# Antibody variants against a Coat F domain-containing protein

The target is a Coat F domain-containing protein from Thermoactinomycetaceae.

Target sequence: MDFDQDEYKSLFMALQAREEMIIETMKQMFESISQETQVPRVEKMLNEIYDGWQALQQNRQLQKKIQQTLHQPKNVKVLK

Starting antibody Fv, numbered sequentially along each chain: VH: QVQLQQSGPRLVRPSQTLSLTCAISGDSDTSLTSTVSWIRQSPSRGLEWLGRTYPQLPGADDYAVSVKSRITVNPDTSRNQFTLQLNSVTPEDTALYYCARTVRKSFQDAPYFLYWGQGTLVTVSS VL: QSALTQPASVSGSPGQSITISCTGTSSDVRYIPFLSWYQQHPDKAPKVLLYEVSKRASGVSSRFSGSKSGNTASLTISGLQAEDQADYHCSSYASSNTLVFGGGTKLTVL

Co-folded model of the target and the binder:
């Protein structure tokens, strides 16, 4: 599948924006958890922070793949 | 089933504080990432997002740059209520004020305003 | 002021298709993929139609569709009906934690 370079750049910028939104939400959860005293609520907050961390890692992996594709010359992709 | 009921005064004098309350009922959403926003509407400015709070994350607030110096959104989670306070109002703050609640299924999804209050027309004049 | 620009008005006849645009007018248009569309009838609160550009909210007719190209999102209403006469608003993020609405578009059904 071949996107053109502008399509890859647009997707990369959208993934960066989504990363910022994930980080902001996780930051707000971290700031709130320090004031929580009920164990079930702390456990729920930790579980959702972990889900946020997993989403962040998936997003960063996609960014890396797109960045590598943007740096590869089109004429050097030789099929086996 | 989810209902947002707004209350508060409809006339406020310039330089005073505008205070509106949004009460939420029928809400089974327990997501830590859902928000309640205040949005106002006027003929000259259209819809204008003012700020938000996270009901499940006390102290986590975000405000529009245009009002950040004058605004507070205060949750009362024991009563499932949220209060907008806008200080030092002028006639330009005359608008129809809405509260609205977002939904989001996951961290990767963008939230959107699914539930809206009925609106409260606030006039700022002497 | 607003990062999102909409036409002030559009019109169409019953049965036709119309498109309403929403274009980023400020420097950071990377939030277009998070854009949502709202319908507002007179004296009513807005009602969400689409989120994330093209996903329909529950109970929204398939006559409403969305797309994007570059810094512009588009709402298309096919098979235009009289009850589609309303104001239409787009909204997206203006930063990682702030939101903005477009100026709104009045749709008249002739």
């Amino acid at each position: 599948m071949d996107f053109d370079q502008d399509e890859y750049k647009s997707l990369f910028m959208a993934l960066q924006a989504r990363e910022e939104m994930i980080i902001e939400t996780m930051k707000q959860m971290f700031e709130s958890i320090s004031q929580e005293t009920q164990v079930p609520r702390v456990e729920k907050m930790l579980n959702e922070i972990y889900d946020g961390w997993q989403a962040l890692q998936q997003n960063r992996q996609l960014q890396k793949k797109i960045q590598q594709t943007l740096h590869q010359p089109k004429n050097v992709k030789v099929l086996k | 089933q989810v209902q947002l009921q707004q209350s508060g005064p409809r006339l406020v004098r310039p330089s005073q504080t505008l205070s509106l309350t949004c009460a939420i009922s029928g809400d089974s959403d327990t997501s830590l990432t859902s928000t309640v926003s205040w949005i106002r509407q006027s003929p000259s400015r259209g819809l204008e997002w003012l700020g938000r709070t996270y009901p499940q994350l006390p102290g986590a607030d975000d405000y529009a740059v245009s009002v950040k110096s004058r605004i507070t959104v205060n949750p009362d989670t024991s009563r499932n209520q949220f209060t907008l306070q806008l200080n030092s109002v002028t006639p330009e703050d005359t608008a129809l004020y809405y509260c609205a609640r977002t939904v989001r299924k996951s961290f990767q999804d963008a939230p959107y305003f699914l539930y809206w209050g009925q609106g409260t027309l606030v006039t700022v004049s002497s | 002021q607003s990062a999102l620009t909409q036409p002030a008005s559009v019109s169409g006849s019953p049965g036709q298709s119309i498109t309403i645009s929403c274009t980023g007018t400020s420097s950071d248009v990377r939030y277009i993929p998070f854009l949502s569309w709202y319908q507002q009838h007179p004296d009513k609160a807005p009602k969400v139609l689409l989120y994330e550009v093209s996903k329909r909210a529950s109970g929204v007719s398939s006559r409403f569709s969305g797309s994007k190209s570059g810094n512009t999102a588009s709402l298309t209403i096919s098979g235009l009906q009289a009850e589609d006469q309303a104001d239409y608003h787009c909204s997206s993020y203006a930063s990682s934690n702030t939101l903005v609405f477009g100026g709104g578009t009045k749709l008249t059904v002739l």

Every structure and effect described here is a prediction, and none rests on a binding measurement.

## Heavy T33→H/F107→R and light F34→W

With these three swaps, predicted affinity decreases. In the parent sequence, heavy T33 and F107 share target T25, F107 also reaches M29, and light F34 covers target A17, R18 and M21. The candidate cannot be placed reliably. A charged arginine may suit the largely nonpolar site poorly, but its effect is not isolated.

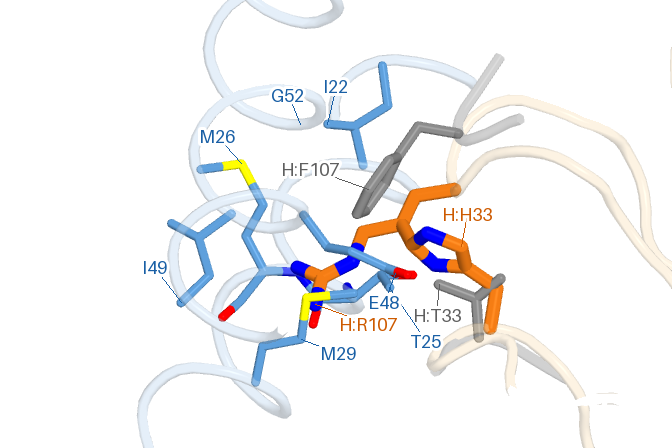
Heavy F107→R/T33→H laid onto the parent's pose near target T25, M29 and E48, with old side chains gray, new ones orange and target residues blue. Throughout, dashed lines are the polar contacts of just the one model drawn; the discussion ignores those that don't recur across predictions.

## Heavy Y54→R/Q108→L/D109→L and light Y93→E

This candidate is predicted to bind more weakly. Charged residues replace two rings, heavy Y54 on target Q28 and light Y93 on target M21, while leucines replace two polar residues near target R18. No dependable pose emerges to show which swap matters.

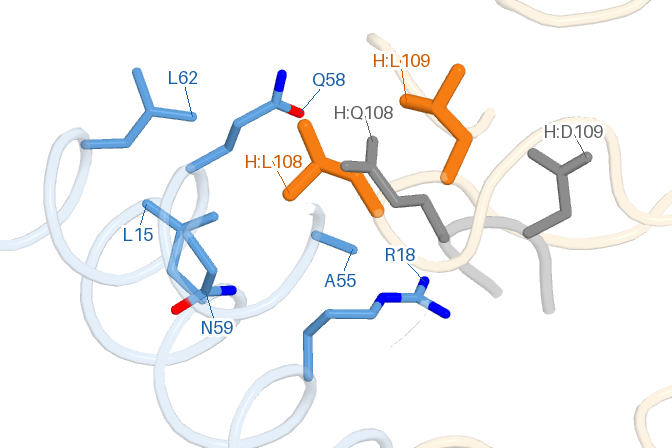
Heavy Q108→L/D109→L beside target R18, A55 and Q58.

## Heavy L32→D/F107→I/Q108→V

Predicted affinity decreases for this trio, and the binding geometry is uncertain. Heavy L32 originally lies among target M29, K44, M45 and E48, where aspartate would plausibly lose nonpolar contact and meet a like charge. The smaller side chains at heavy 107 and 108 could also contribute.

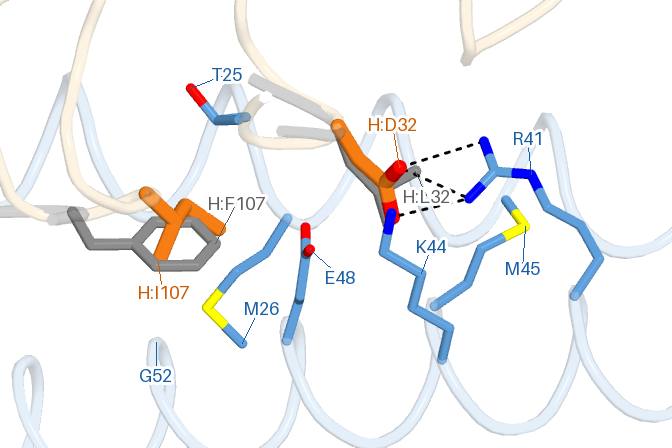
Heavy F107→I/L32→D with target T25, K44, M45 and E48.

## Light S95→G

Glycine at light 95 increases predicted affinity, and this candidate becomes the parent sequence. Serine has no lasting target contact, and glycine only grazes target E20 and E24.

The larger changes lie elsewhere. Heavy R104 gains contact with target M21 and a hydrogen bond to T25, and heavy F107 trades target D51 for I22. Heavy Q108 loses its hydrogen bond to target Q58, and light R30 its salt bridge to target E20. Glycine's backbone freedom may let the loops settle differently.

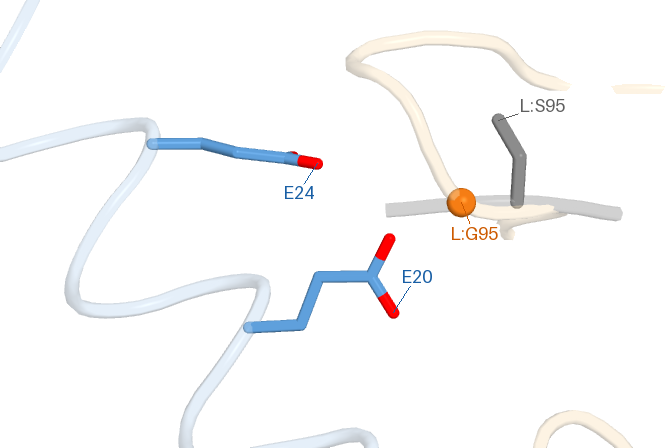
Light S95→G near target E20 and E24.

## Light Y93→F

Removing the hydroxyl of light Y93 decreases predicted affinity. Tyrosine rests against target M21 and E24 and hydrogen-bonds to E24. Phenylalanine keeps M21 and picks up E20 but loses E24, which suggests that the hydroxyl's bond to this acidic residue is worth keeping.

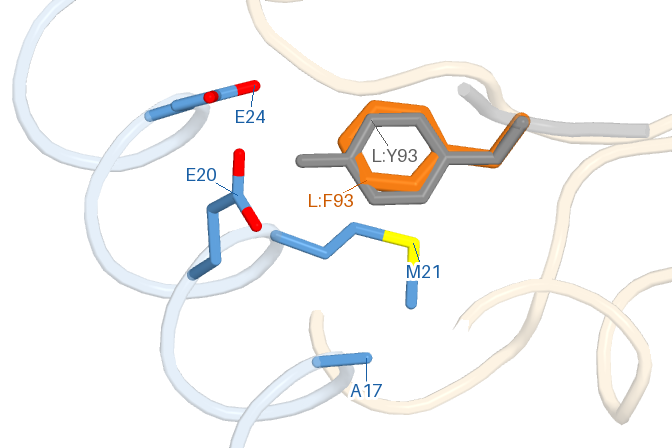
Light Y93→F among target E20, M21 and E24.

## Heavy Q108→F and light L35→V/S96→G

The combination is predicted to bind much more weakly. Heavy F108 retains the backbone hydrogen bond to target R18 and adds contact with I22, while light 35 stays off the interface. Light G96 loses serine's backbone bonds to target E20 and E24, and light Y93 also lets go of E24. Loosening of this polar network is one possible cause.

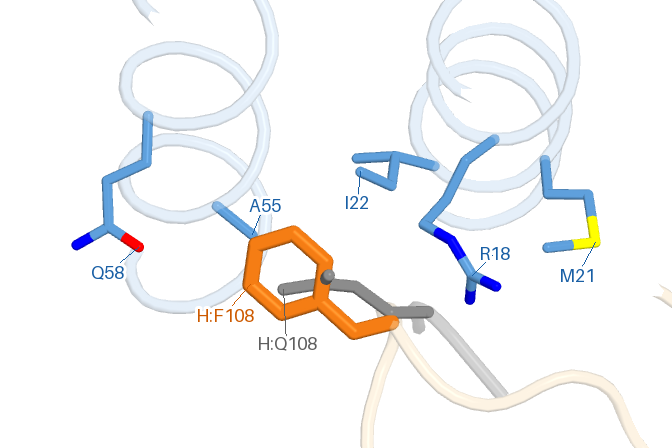
Heavy Q108→F beside target R18, I22 and A55.

## Heavy R104→K/F107→L and light S96→K

Predicted affinity increases, and all three swaps enter the parent sequence. The contacts do not explain the gain. Heavy K104 touches target T25 without arginine's hydrogen bond, and heavy L107 keeps target T25, M26 and G52 but gives up I22, M29 and E48. Light K96 retains a backbone bond to target E20 and loses the one to E24, although its positive charge may complement both glutamates.

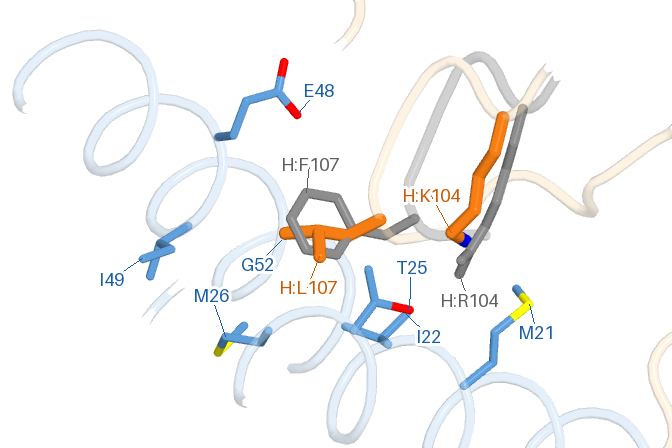
Heavy F107→L/R104→K with target M21, T25, M26 and G52.

## Heavy T33→H and light Y31→W/N97→S

A large decrease in predicted affinity follows these swaps. Light W31 still lies on target A17 but lacks tyrosine's hydrogen bond to E20. Heavy H33 only brushes target T25, where threonine sat closely, and light S97 exchanges packing on target E24 for another hydrogen bond. The added bond apparently cannot offset the other changes.

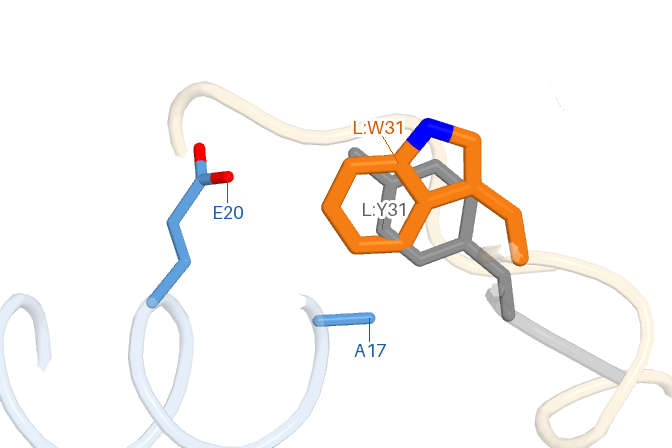
Light Y31→W next to target A17 and E20.

## Heavy L32→I/Y54→W/P111→S

This candidate is predicted to bind far more weakly and has no trustworthy pose. In the parent sequence, heavy Y54 hydrogen-bonds to target Q28, heavy L32 meets target M29 and M45, and heavy P111 skims target M21. Isoleucine and tryptophan preserve the broad chemical class, so shape may matter, as may the loss of proline's rigidity.

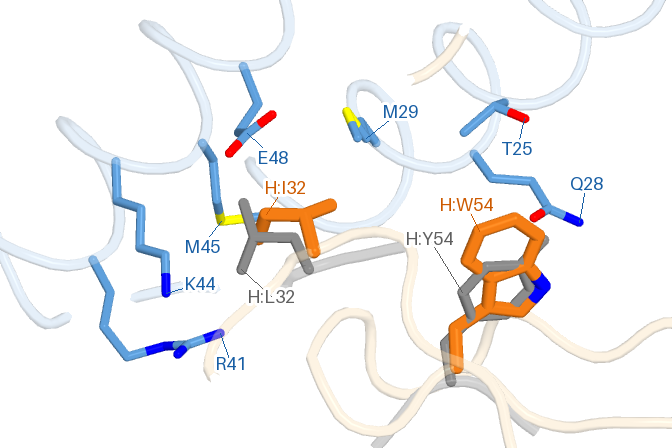
Heavy L32→I/Y54→W with target Q28, M29 and M45.

## Heavy D29→S/Q56→K/L107→W and light K96→S

Together these four swaps decrease predicted affinity. Heavy W107 extends leucine's reach to target I22, M29 and D51 and bonds to the E48 backbone, while light S96 regains a backbone bond to target E24. However, heavy K56 loses glutamine's side-chain bond to target R41 and brings a like charge near it, and heavy Y54 loses its bond to target Q28. Heavy 29 has no stable contact in either form.

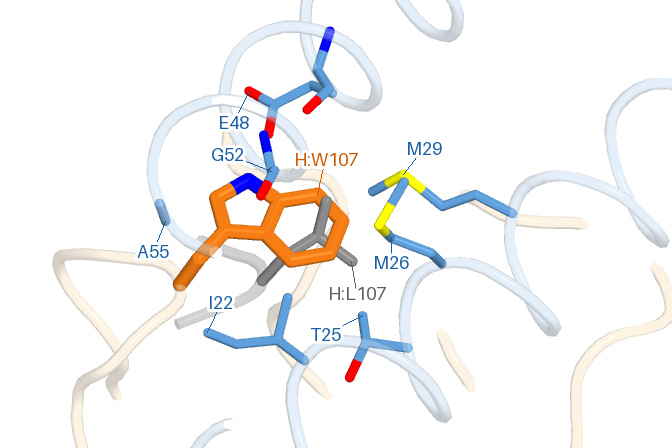
Heavy L107→W among target I22, M26, M29 and E48.

## Heavy K104→R/L107→F/Q108→F

Predicted affinity decreases sharply. Heavy F107 recovers target I22, M29 and E48, heavy R104 only grazes target M21 and T25, and heavy F108 adds target Q58 to glutamine's contacts. These contacts offer little explanation. Q108→F has now appeared in two large losses, which casts suspicion on it without isolating it.

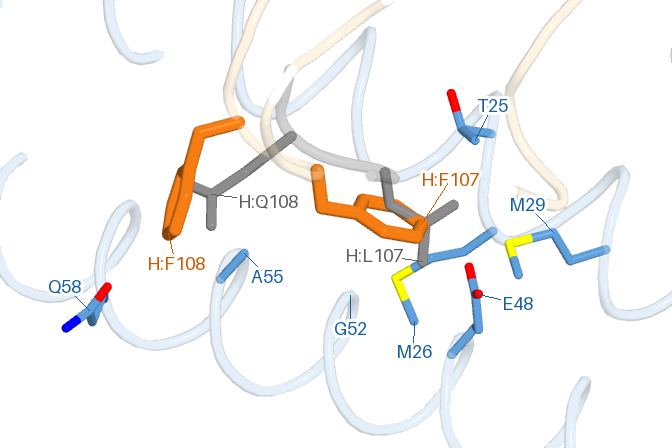
Heavy L107→F/Q108→F near target M26, M29, A55 and Q58.

## Light Y93→N

With asparagine at light 93, the antibody is predicted to bind much more weakly. The short side chain hardly reaches target M21 and loses E24, and light K96 loses its backbone bond to target E20. Taken with the phenylalanine result, this suggests that tyrosine supplies both a ring to cover methionine and a hydroxyl long enough in reach to meet glutamate.

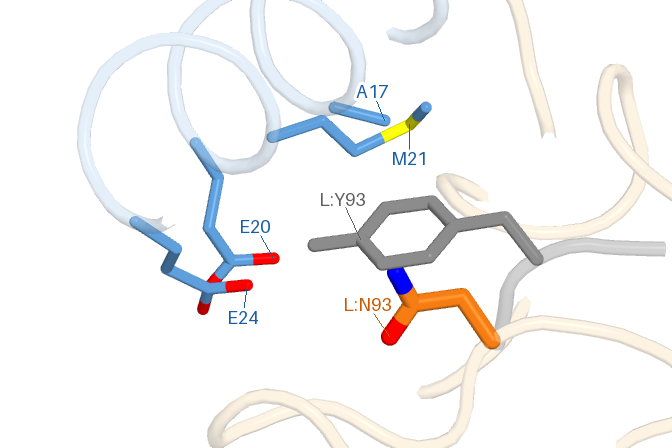
Light Y93→N with target E20, M21 and E24.

## Heavy L107→W

On its own, tryptophan at heavy 107 decreases predicted affinity. It keeps leucine's contacts, adds target I22, M29, E48 and D51, and bonds to the E48 backbone. Meanwhile, heavy Y54 loses its bond to target Q28, and heavy R79 approaches the like-charged target R41. In this parent sequence, accommodating the larger ring may cost more than its contacts return.

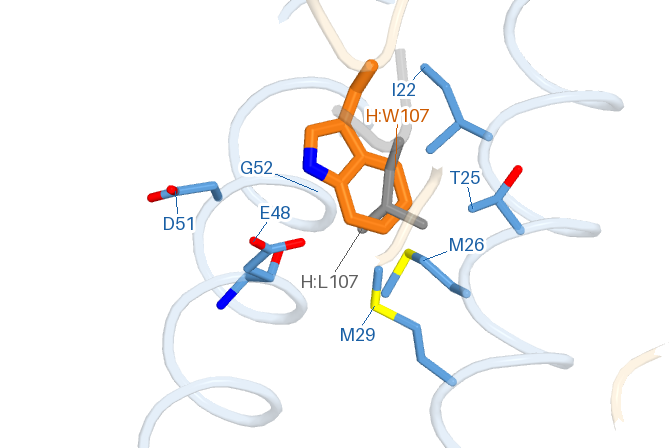
Heavy L107→W beside target I22, M29, E48 and D51.

## Heavy L32→P/L107→W/Q108→F

These swaps produce a steep decrease in predicted affinity. Heavy P32 keeps target M29 and E48 but loses K44 and M45. Both new rings spread over more of the target, yet heavy W107 makes no hydrogen bond, and heavy Y54 loses its bond to target Q28. Proline's shorter reach and crowding between adjacent rings are both plausible causes.

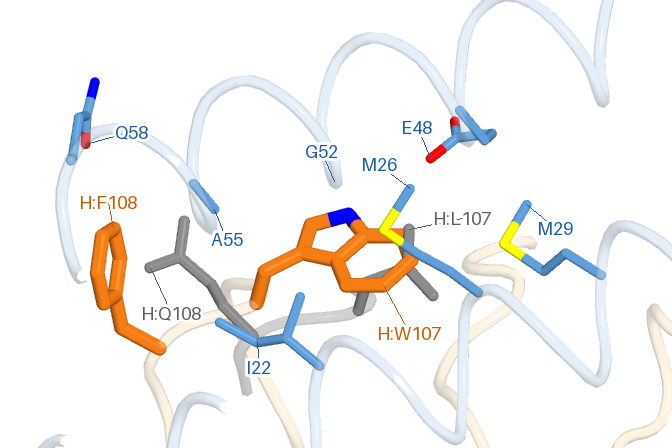
Heavy L107→W/Q108→F with target I22, E48, A55 and Q58.

## Heavy L57→S/P58→N and light F34→H

The candidate is predicted to bind far more weakly, and its placement is unresolved. In the parent sequence, heavy L57 lies against target M29 and S32, heavy P58 makes a backbone bond to S32, and light F34 covers target A17, R18 and M21. All three replacements are more polar, so they may erode nonpolar packing in both chains.

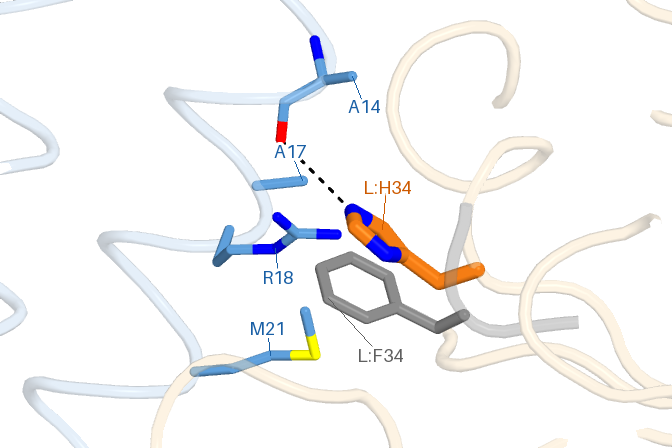
Light F34→H near target A17, R18 and M21.

## Heavy T33→S/Y54→N/L57→I/S106→P

Here predicted affinity decreases greatly. The swaps alter side chains that meet target T25, Q28, M29 and S32, and put proline at a loop position that skims target E48. Without a reliable model of the complex, lost packing cannot be distinguished from altered loop shape.

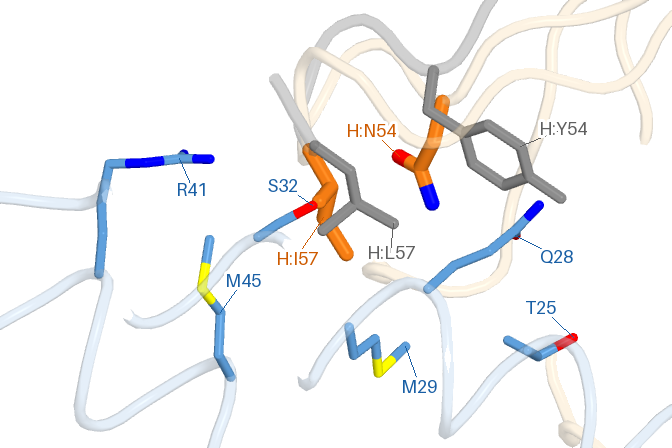
Heavy L57→I/Y54→N beside target Q28, M29 and S32.

## Heavy T33→L/K104→R/L107→W and light N97→Y

This candidate is predicted to bind more tightly, and all four swaps are carried forward. Heavy R104 regains target M21 and the hydrogen bond to T25. Heavy W107 spans target I22, T25, M26, M29, E48, D51 and G52, now bonding to both the backbone and side chain of E48. Heavy L33 only brushes target T25, M29 and E48.

Light Y97 keeps asparagine's hold on target E24 and adds Q28, which gains a backbone bond from heavy D61 while losing its bond to heavy Y54. Since tryptophan alone is unfavorable, the gain appears to depend on one or more of its companions.

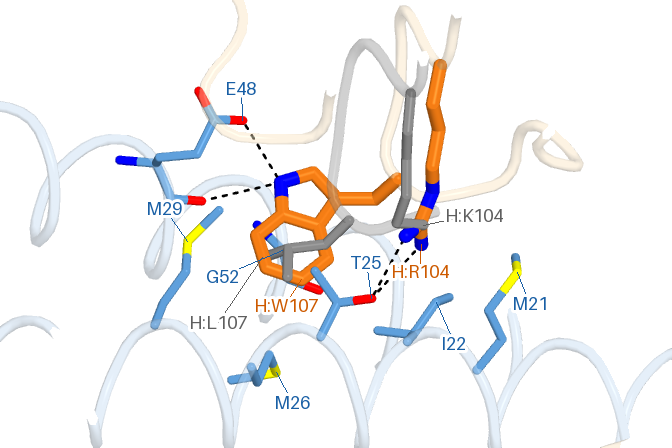
Heavy L107→W/K104→R among target M21, T25, M29 and E48.

## Heavy A110→Y/P111→S and light P33→S/Y93→R

Predicted affinity decreases by a wide margin. Light R93 forms salt bridges with target E20 and E24 but leaves M21, and light K96 loses its backbone bonds to both glutamates. Heavy Y110 reaches target M21, heavy S111 loses proline's faint contact there, and light 33 remains marginal. Charge pairing seems insufficient to make up for the changes in this combination.

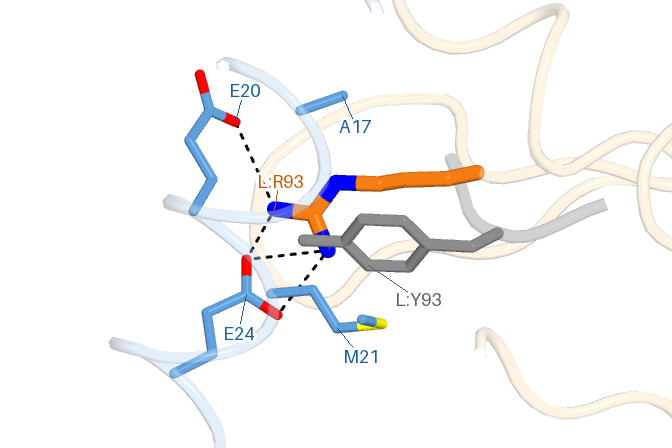
Light Y93→R with target E20, M21 and E24.

## What the predictions favor

The best design overall carries heavy T33→L/F107→W and light S95→G/S96→K/N97→Y, and is predicted to bind far more tightly than the starting antibody, with a confidently modelled interface.

Final sequence: VH: QVQLQQSGPRLVRPSQTLSLTCAISGDSDTSLLSTVSWIRQSPSRGLEWLGRTYPQLPGADDYAVSVKSRITVNPDTSRNQFTLQLNSVTPEDTALYYCARTVRKSWQDAPYFLYWGQGTLVTVSS VL: QSALTQPASVSGSPGQSITISCTGTSSDVRYIPFLSWYQQHPDKAPKVLLYEVSKRASGVSSRFSGSKSGNTASLTISGLQAEDQADYHCSSYAGKYTLVFGGGTKLTVL

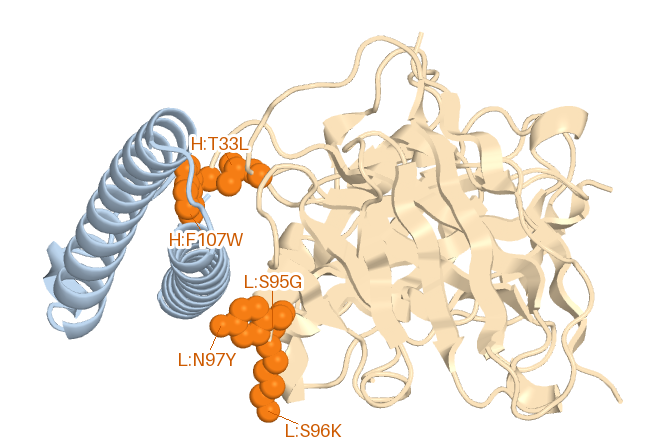
The whole final complex, with the target pale blue, the antibody pale orange and side chains that differ from the start as orange spheres.

The predictions favor nonpolar cover for the target's methionine-rich helices. Leucines at heavy 32 and 57 meet target M29, and phenylalanine at light 34 meets target A17 and M21, although these positions change only in combinations. Heavy 107 suits a hydrophobic side chain whose preferred size depends on context: tryptophan improves on leucine only in the company of heavy L33, heavy R104 and light Y97.

Around this core, the models favor well-placed polar groups. The clearest case is tyrosine at light 93, covering target M21 and bonding to E24. Light Y31, K96 and Y97 also bond to the target's E20 and E24 patch, and glycine at light 95 helps on its own. Heavy Q56, R104 and Q108 bond to target R41, T25 and R18, respectively.

The predictions argue against replacing light Y93 and, less directly, against hydrophobic swaps at heavy 108 or polar and charged residues at the nonpolar anchors. A broader footprint or a new salt bridge does not by itself ensure higher predicted affinity.